# Mutational analysis of a nanobody designed against a winged helix-turn-helix domain-containing protein

The target was a winged helix-turn-helix domain-containing protein from Methanobrevibacter sp.

Target sequence: MQNNSQCSWVLNYLKKNQKGLTSMRAFCFKRITRLSSIIYNLRQKGYLIHTFKEPNTLIRGTHARYVLLKDEPELFI

Starting nanobody, numbered sequentially: QVQLVESGGGLVQAGGSLRLSCAASGSTLSNYQLGWYRQAPGKQREVVATSYDDDETNYADSVKGRFTISRDNDKNTVDLQMNNLKPEDTADYYCRAIEFISYGGYYSYWGQGTQVTVSS

Structure prediction before any mutation:
């Protein structure tokens, strides 16, 4: 259950920050706990968002970094 | 550089099934965002299904529950299983691969297309 203000915040953040957004930063800045669900909804709206898998800094494993490739959605109507 | 070739299109009766396949050459698809798009006569091209490199998928509302995108990195293919086909699904179907270059941009590659006709 995401509200429109979290979705709008994520989209605006991605437009302003070409290196993208991680779940840790989304939580720290806006207390977003389900960033992947917000990304799913933005992708449904036609936004071209890439996922980078990056190594974690302090523990083993990887995390996702989401990058918006262009500001406008692809609306092939 | 990657080249994409679609196959599996044809004529099918409403309610039937088809499986489209997109074979890639020139590069492996493991790091690509892959998608199927379609364009009906007189309409703009639309996204049908997308497979992301983190194994997430998205579908157009009009095909949810009927179509399934899948990729096979060993065969270097991305497929679209289309079930319960409707006349509205009649279109040219195109495979797309998006290659990401870190934070410096992206390239988009398209196949030639394969035609699907669904008769009532």
């Amino acid at each position: 259950m995401q509200n429109n203000s979290q979705c709008s915040w994520v989209l605006n953040y991605l437009k302003k920050n070409q290196k993208g957004l991680t779940s840790m930063r989304a939580f720290c800045f806006k207390r977003i706990t389900r960033l992947s669900s917000i990304i799913y909804n933005l992708r449904q709206k036609g936004y071209l968002i890439h996922t980078f898998k990056e190594p974690n800094t302090l523990i083993r494993g990887t995390h996702a970094r989401y990058v918006l490739l262009k500001d406008e959605p692809e609306l092939f109507i | 550089q990657v080249q994409l070739v679609e196959s599996g299109g044809g004529l099918v009766q409403a309610g039937g099934s088809l499986r489209l396949s997109c074979a890639a050459s020139g590069s492996t698809l493991s790091n690509y965002q892959l998608g199927w798009y379609r364009q009906a006569p007189g309409k703009q091209r639309e996204v049908v299904a997308t497979s992301y490199d983190d194994d997430e998928t998205n579908y157009a509302d009009s095909v949810k529950g009927r179509f399934t995108i899948s990729r096979d990195n060993d065969k270097n293919t991305v497929d679209l299983q289309m079930n319960n086909l409707k006349p509205e699904d009649t279109a040219d179907y195109y495979c797309r691969a998006i290659e990401f270059i870190s934070y410096g941009g992206y390239y988009s590659y398209w196949g030639q297309g394969t035609q699907v006709t669904v008769s009532s």

All structures and binding outcomes were computational predictions, and none was measured.

## Y52K/N58L

The Y52K/N58L variant was predicted to lose much of the starting design's affinity. In the binder's CDR2, Y52 had packed against target R43, while N58 had hydrogen-bonded to the backbone of target Y40 and touched target Y40 and Q44. Lysine could repel R43 and leucine has no side-chain hydrogen-bonding group, but no reliable complex emerged, and the two effects could not be separated.

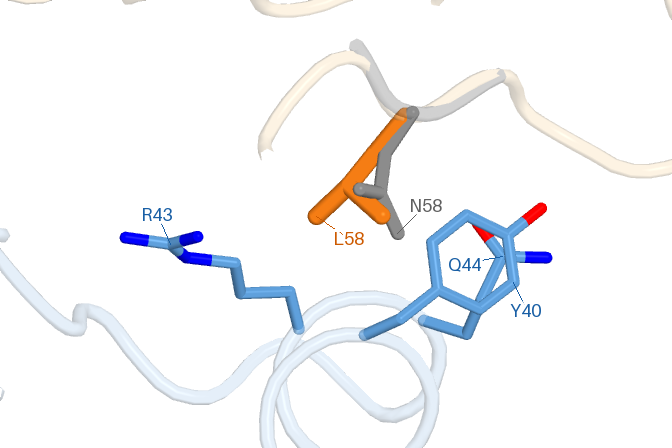
N58L overlaid on the earlier pose near target Y40, R43 and Q44, with the old side chain gray, the new orange and target residues blue. The close-ups each come from a single predicted structure, whose polar contacts are dashed; some don't hold up in repeat predictions, and the text doesn't count them.

## Y52R

Y52R was expected to bind more weakly than the incumbent, still the starting design. Its placement on the target was uncertain. An aromatic face can attract an arginine through a cation–π interaction, so the mutation probably exchanged a favorable contact with target R43 for repulsion.

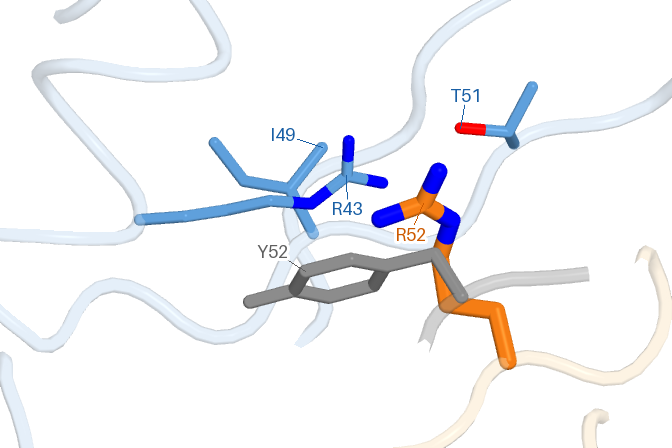
Y52R beside target R43, I49 and T51.

## Y52D

For predicted binding, Y52D was very harmful. Although aspartate could in principle pair with target R43, the model found no dependable binding mode. The position appeared to need a broad packing surface more than a complementary charge.

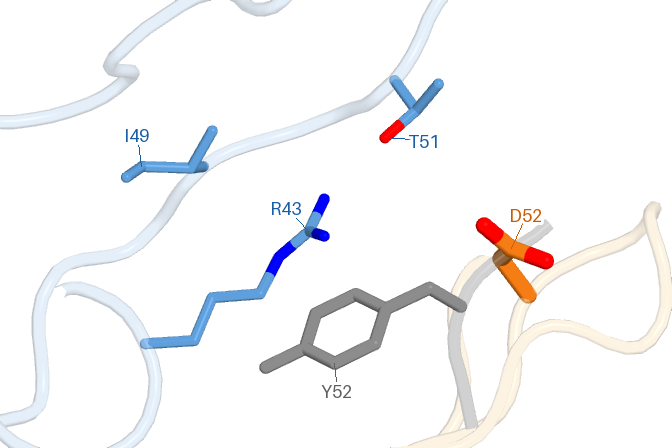
Y52D with target R43, I49 and T51.

## Y52F/G104R

The modelled interaction of Y52F/G104R gained greatly in strength, and this variant became the incumbent. Binder F52 preserved the packing on target R43. In CDR3, where G104 had made no consistent contact, arginine hydrogen-bonded to the backbone of target L14, K15 and L68, packed on Q18 and formed a salt bridge with D71.

Elsewhere, binder Q33 gained a hydrogen bond to the target I49 backbone, binder Y106 reached target K70, and binder Q44 replaced Y37 and R45 against target F76. The arginine's network offered a plausible explanation, although neither mutation was made alone.

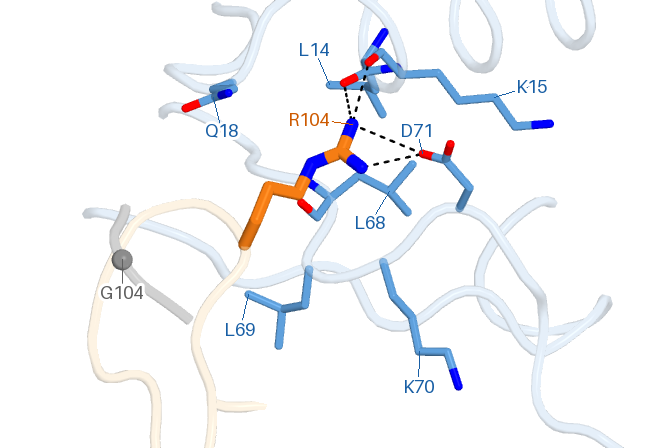
G104R near target L14, K15, Q18, L68 and D71, with the old binder overlaid on the new pose.

## T57L

With T57L, predicted binding went down. Both threonine and leucine at this CDR2 position only grazed target Y40. Binder Y106 lost its contact with target K70, but the contacts offered no clear explanation for the decline.

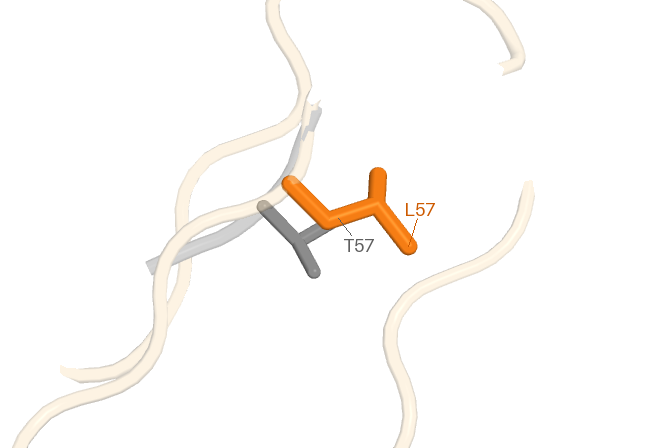
T57L, with no target residue close enough to be drawn.

## R104V

With R104V present, the binder's computed hold loosened sharply. Valine retained the packing on target Q18 but lost all the arginine's backbone hydrogen bonds and its salt bridge to D71. Binder Q33, N58 and Y103 also lost hydrogen bonds, suggesting that R104 had helped to steady the wider interface.

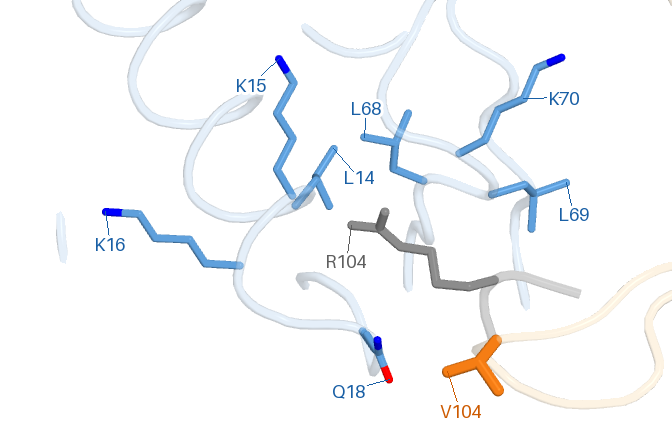
R104V near target L14, K15, Q18 and L68.

## F52L

The F52L variant of the binder suffered a large predicted loss of affinity. No credible pose was obtained once the ring facing target R43 was removed. Since leucine is also hydrophobic, the flat aromatic face was probably what mattered.

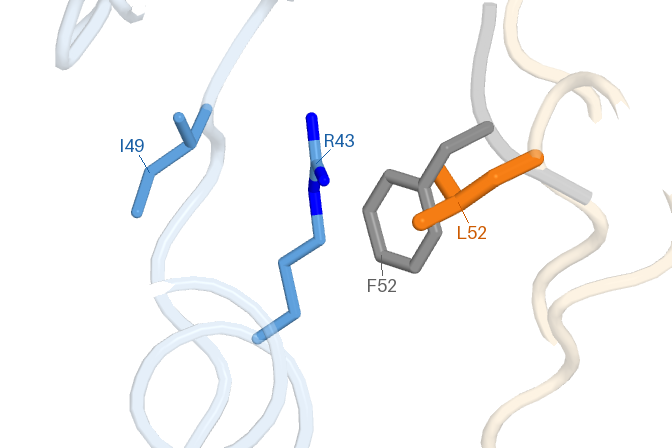
F52L beside target R43 and I49.

## F52L/R104P

F52L/R104P was expected to bind far more weakly than the incumbent. It removed both the ring against target R43 and the arginine that reached target D71, and could not be placed with confidence. Proline might have distorted CDR3, but F52L alone had already sufficed for a large predicted loss.

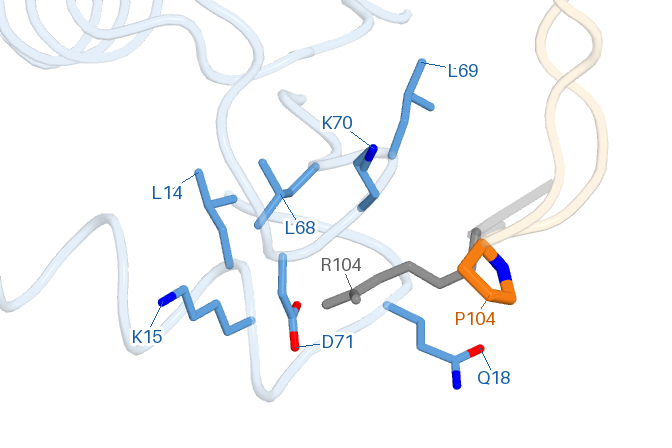
R104P overlaid on the earlier pose near target K15, Q18 and D71.

## D53S/N58T

D53S/N58T was harmful to modelled binding. In CDR2, D53 had hydrogen-bonded to target H50 and the T51 backbone, whereas serine only brushed them. N58 had hydrogen-bonded to target Q44 and the Y40 backbone and packed on Y40 and R43; threonine kept only the Y40 packing. Either shortened side chain could have been responsible.

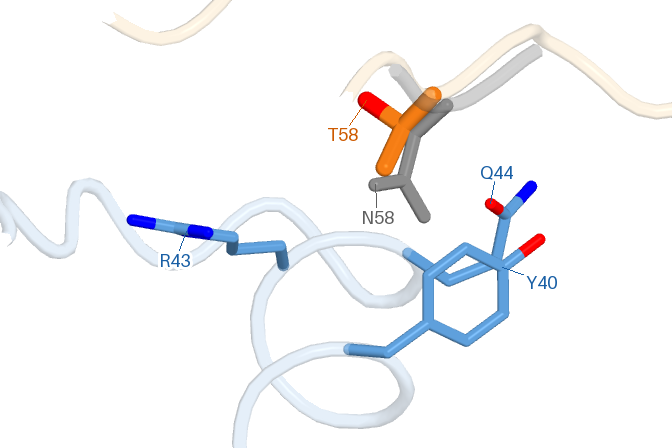
N58T with target Y40, R43 and Q44.

## Y103R

The predicted interaction of Y103R lost strength against the incumbent. This CDR3 tyrosine had packed on target Q18, K19, F52 and V67 and hydrogen-bonded to R65, while arginine retained only Q18. A positive charge was probably ill suited to a patch containing K19 and R65, and restored framework contacts with target F76 did not compensate.

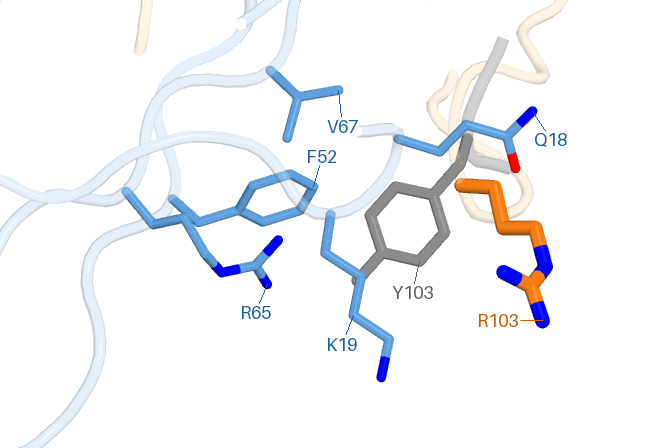
Y103R among target Q18, K19, F52, R65 and V67.

## R104W

Computed binding fell steeply with R104W. Tryptophan scarcely reached target Q18 and reproduced none of the arginine's polar contacts, while binder N58 lost its grip on target Y40. Bulk evidently could not replace a flexible, charged hydrogen-bond donor.

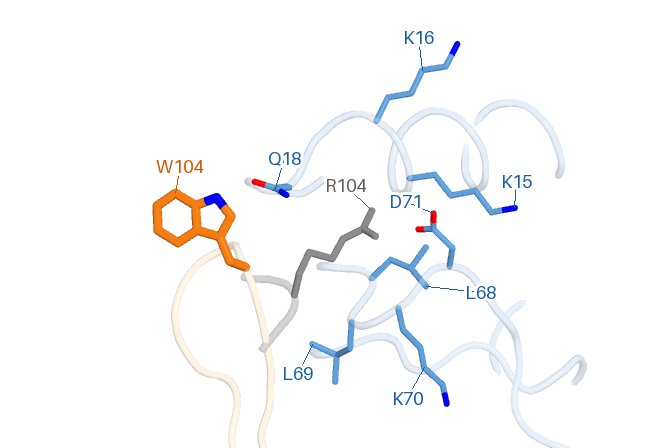
R104W near target K15, Q18, L68 and D71.

## R104D

When R104D was introduced, the predicted hold on the target slackened greatly. Aspartate made only a glancing contact with target Q18. Its short, negative side chain could neither donate hydrogen bonds to backbone carbonyls nor pair with target D71.

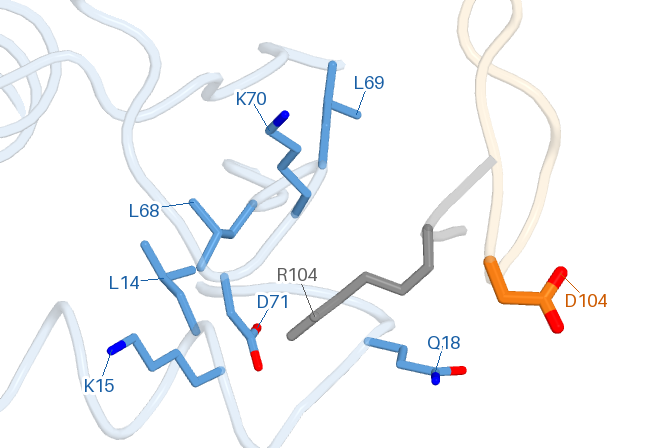
R104D near target L14, K15, Q18 and D71.

## F52S/N58D

The F52S/N58D variant was modelled with far lower affinity. Binder S52 made no persistent contact, and D58 traded the asparagine's contacts with target Y40 and Q44 for a salt bridge to R43. That bridge, together with a new hydrogen bond from binder D61 to target Y40, apparently could not offset the combined losses.

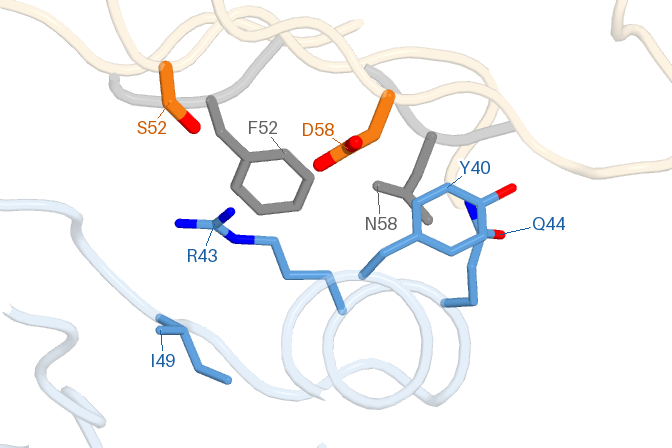
F52S/N58D with target Y40, R43, Q44 and I49.

## R96N/R104Y

Much weaker binding than the incumbent's was expected of R96N/R104Y. The mutations removed both CDR3 salt bridges, from R96 to target E74 and from R104 to target D71, and no trustworthy pose resulted. Because other replacements of R104 were damaging alone, the contribution of R96 remained unresolved.

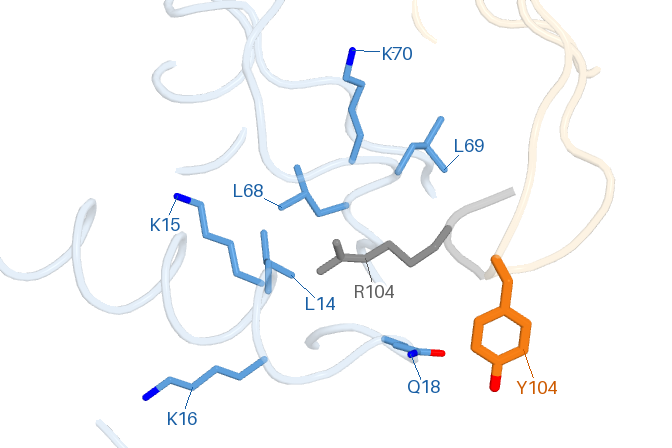
R104Y overlaid on the earlier pose near target K15, Q18 and L68.

## D53T

D53T was essentially inconsequential for predicted binding and was not retained. Threonine packed on target H50 but lost the aspartate's hydrogen bonds to H50 and T51, which therefore seemed dispensable. This pointed tentatively to N58T in the D53S/N58T decline, although serine had also packed less well than threonine at position 53.

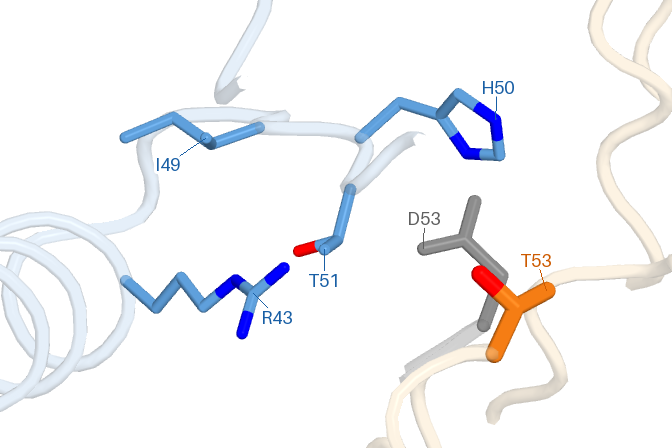
D53T beside target I49, H50 and T51.

## Y103D/Y106R

The computed interaction of Y103D/Y106R was far weaker than the incumbent's, with no well-defined pose. Binder Y103 had covered the patch around target V67, and Y106 had packed on target L48, L69 and K70. Putting charges against these partly hydrophobic surfaces was probably costly, though the cost could not be apportioned.

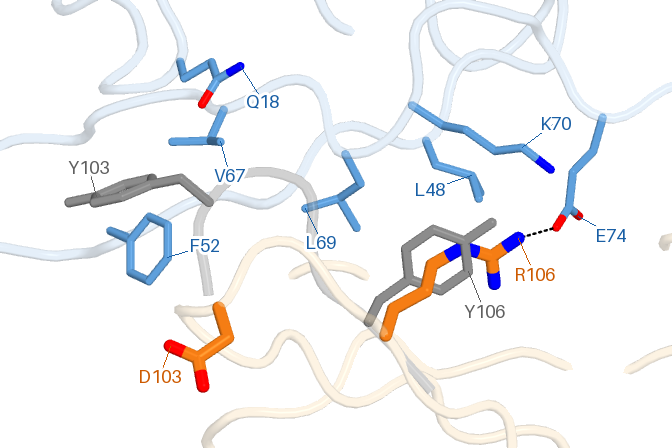
Y103D/Y106R with target Q18, L48, V67, L69 and K70.

## Q33R/R104K

Under Q33R/R104K, predicted binding dropped heavily. In CDR1, R33 kept the glutamine's hydrogen bond to the target I49 backbone and added packing on L48, but brought positive charge close to target R43. Binder K104 only packed on target Q18, suggesting that charge alone could not reproduce the arginine's network. Both mutations may have contributed.

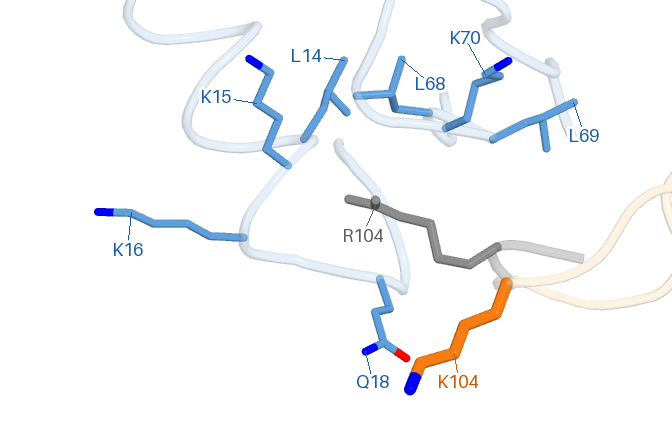
R104K near target L14, K15, Q18 and L68.

## Q33I

With Q33I in place, the binder's hold was predicted to tighten, and the variant became the incumbent. Isoleucine gave up the hydrogen bond to the target I49 backbone and only lightly touched I49, H50 and L69, while binder Y106 lost contact with target L48. These contacts did not explain the gain, although a nonpolar side chain may have suited the nearby hydrophobic residues.

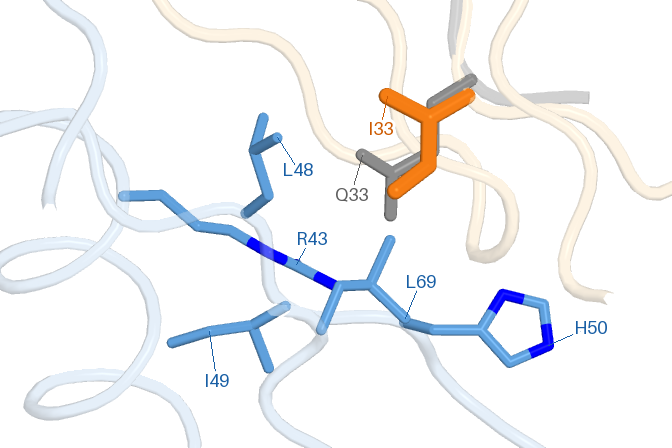
Q33I near target L48, I49, H50 and L69.

## The resulting design and the target's preferences

The best design, Q33I/Y52F/G104R, had a confidently modelled interface and was predicted to bind far better than the starting nanobody.

Final sequence: QVQLVESGGGLVQAGGSLRLSCAASGSTLSNYILGWYRQAPGKQREVVATSFDDDETNYADSVKGRFTISRDNDKNTVDLQMNNLKPEDTADYYCRAIEFISYRGYYSYWGQGTQVTVSS

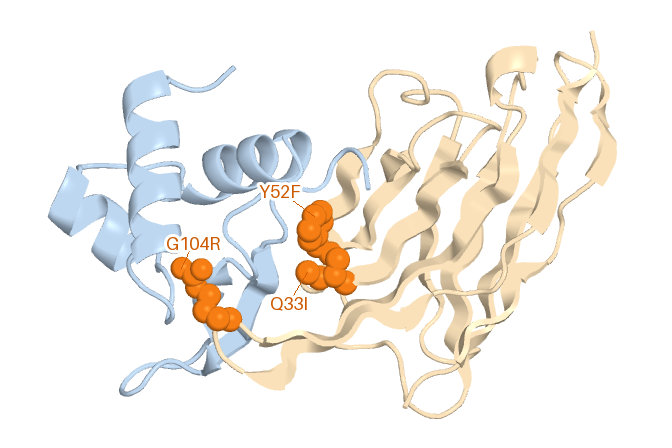
The final complex, with the target pale blue, the binder pale orange and side chains differing from the start shown as orange spheres.

The predictions most clearly favored two features of the binder: an aromatic ring at position 52 against target R43, and arginine at 104, bridging target D71 and hydrogen-bonding to the nearby backbone. They also favored tyrosine over arginine at 103, across target Q18, K19, R65 and V67, and isoleucine over glutamine at 33. Position 53 accepted aspartate or threonine.

Support for binder N58, R96 and Y106 was less direct, since each was changed only alongside another mutation. Binder I98 and F100, packing on target L48, H50, F52 and L69, and the framework contacts with target L75 to I77 completed the interface but were never probed by mutation.

The predictions argued against nonaromatic residues at binder position 52, any tested replacement of R104, leucine at 57, and added positive charge near target R43, K19 and R65.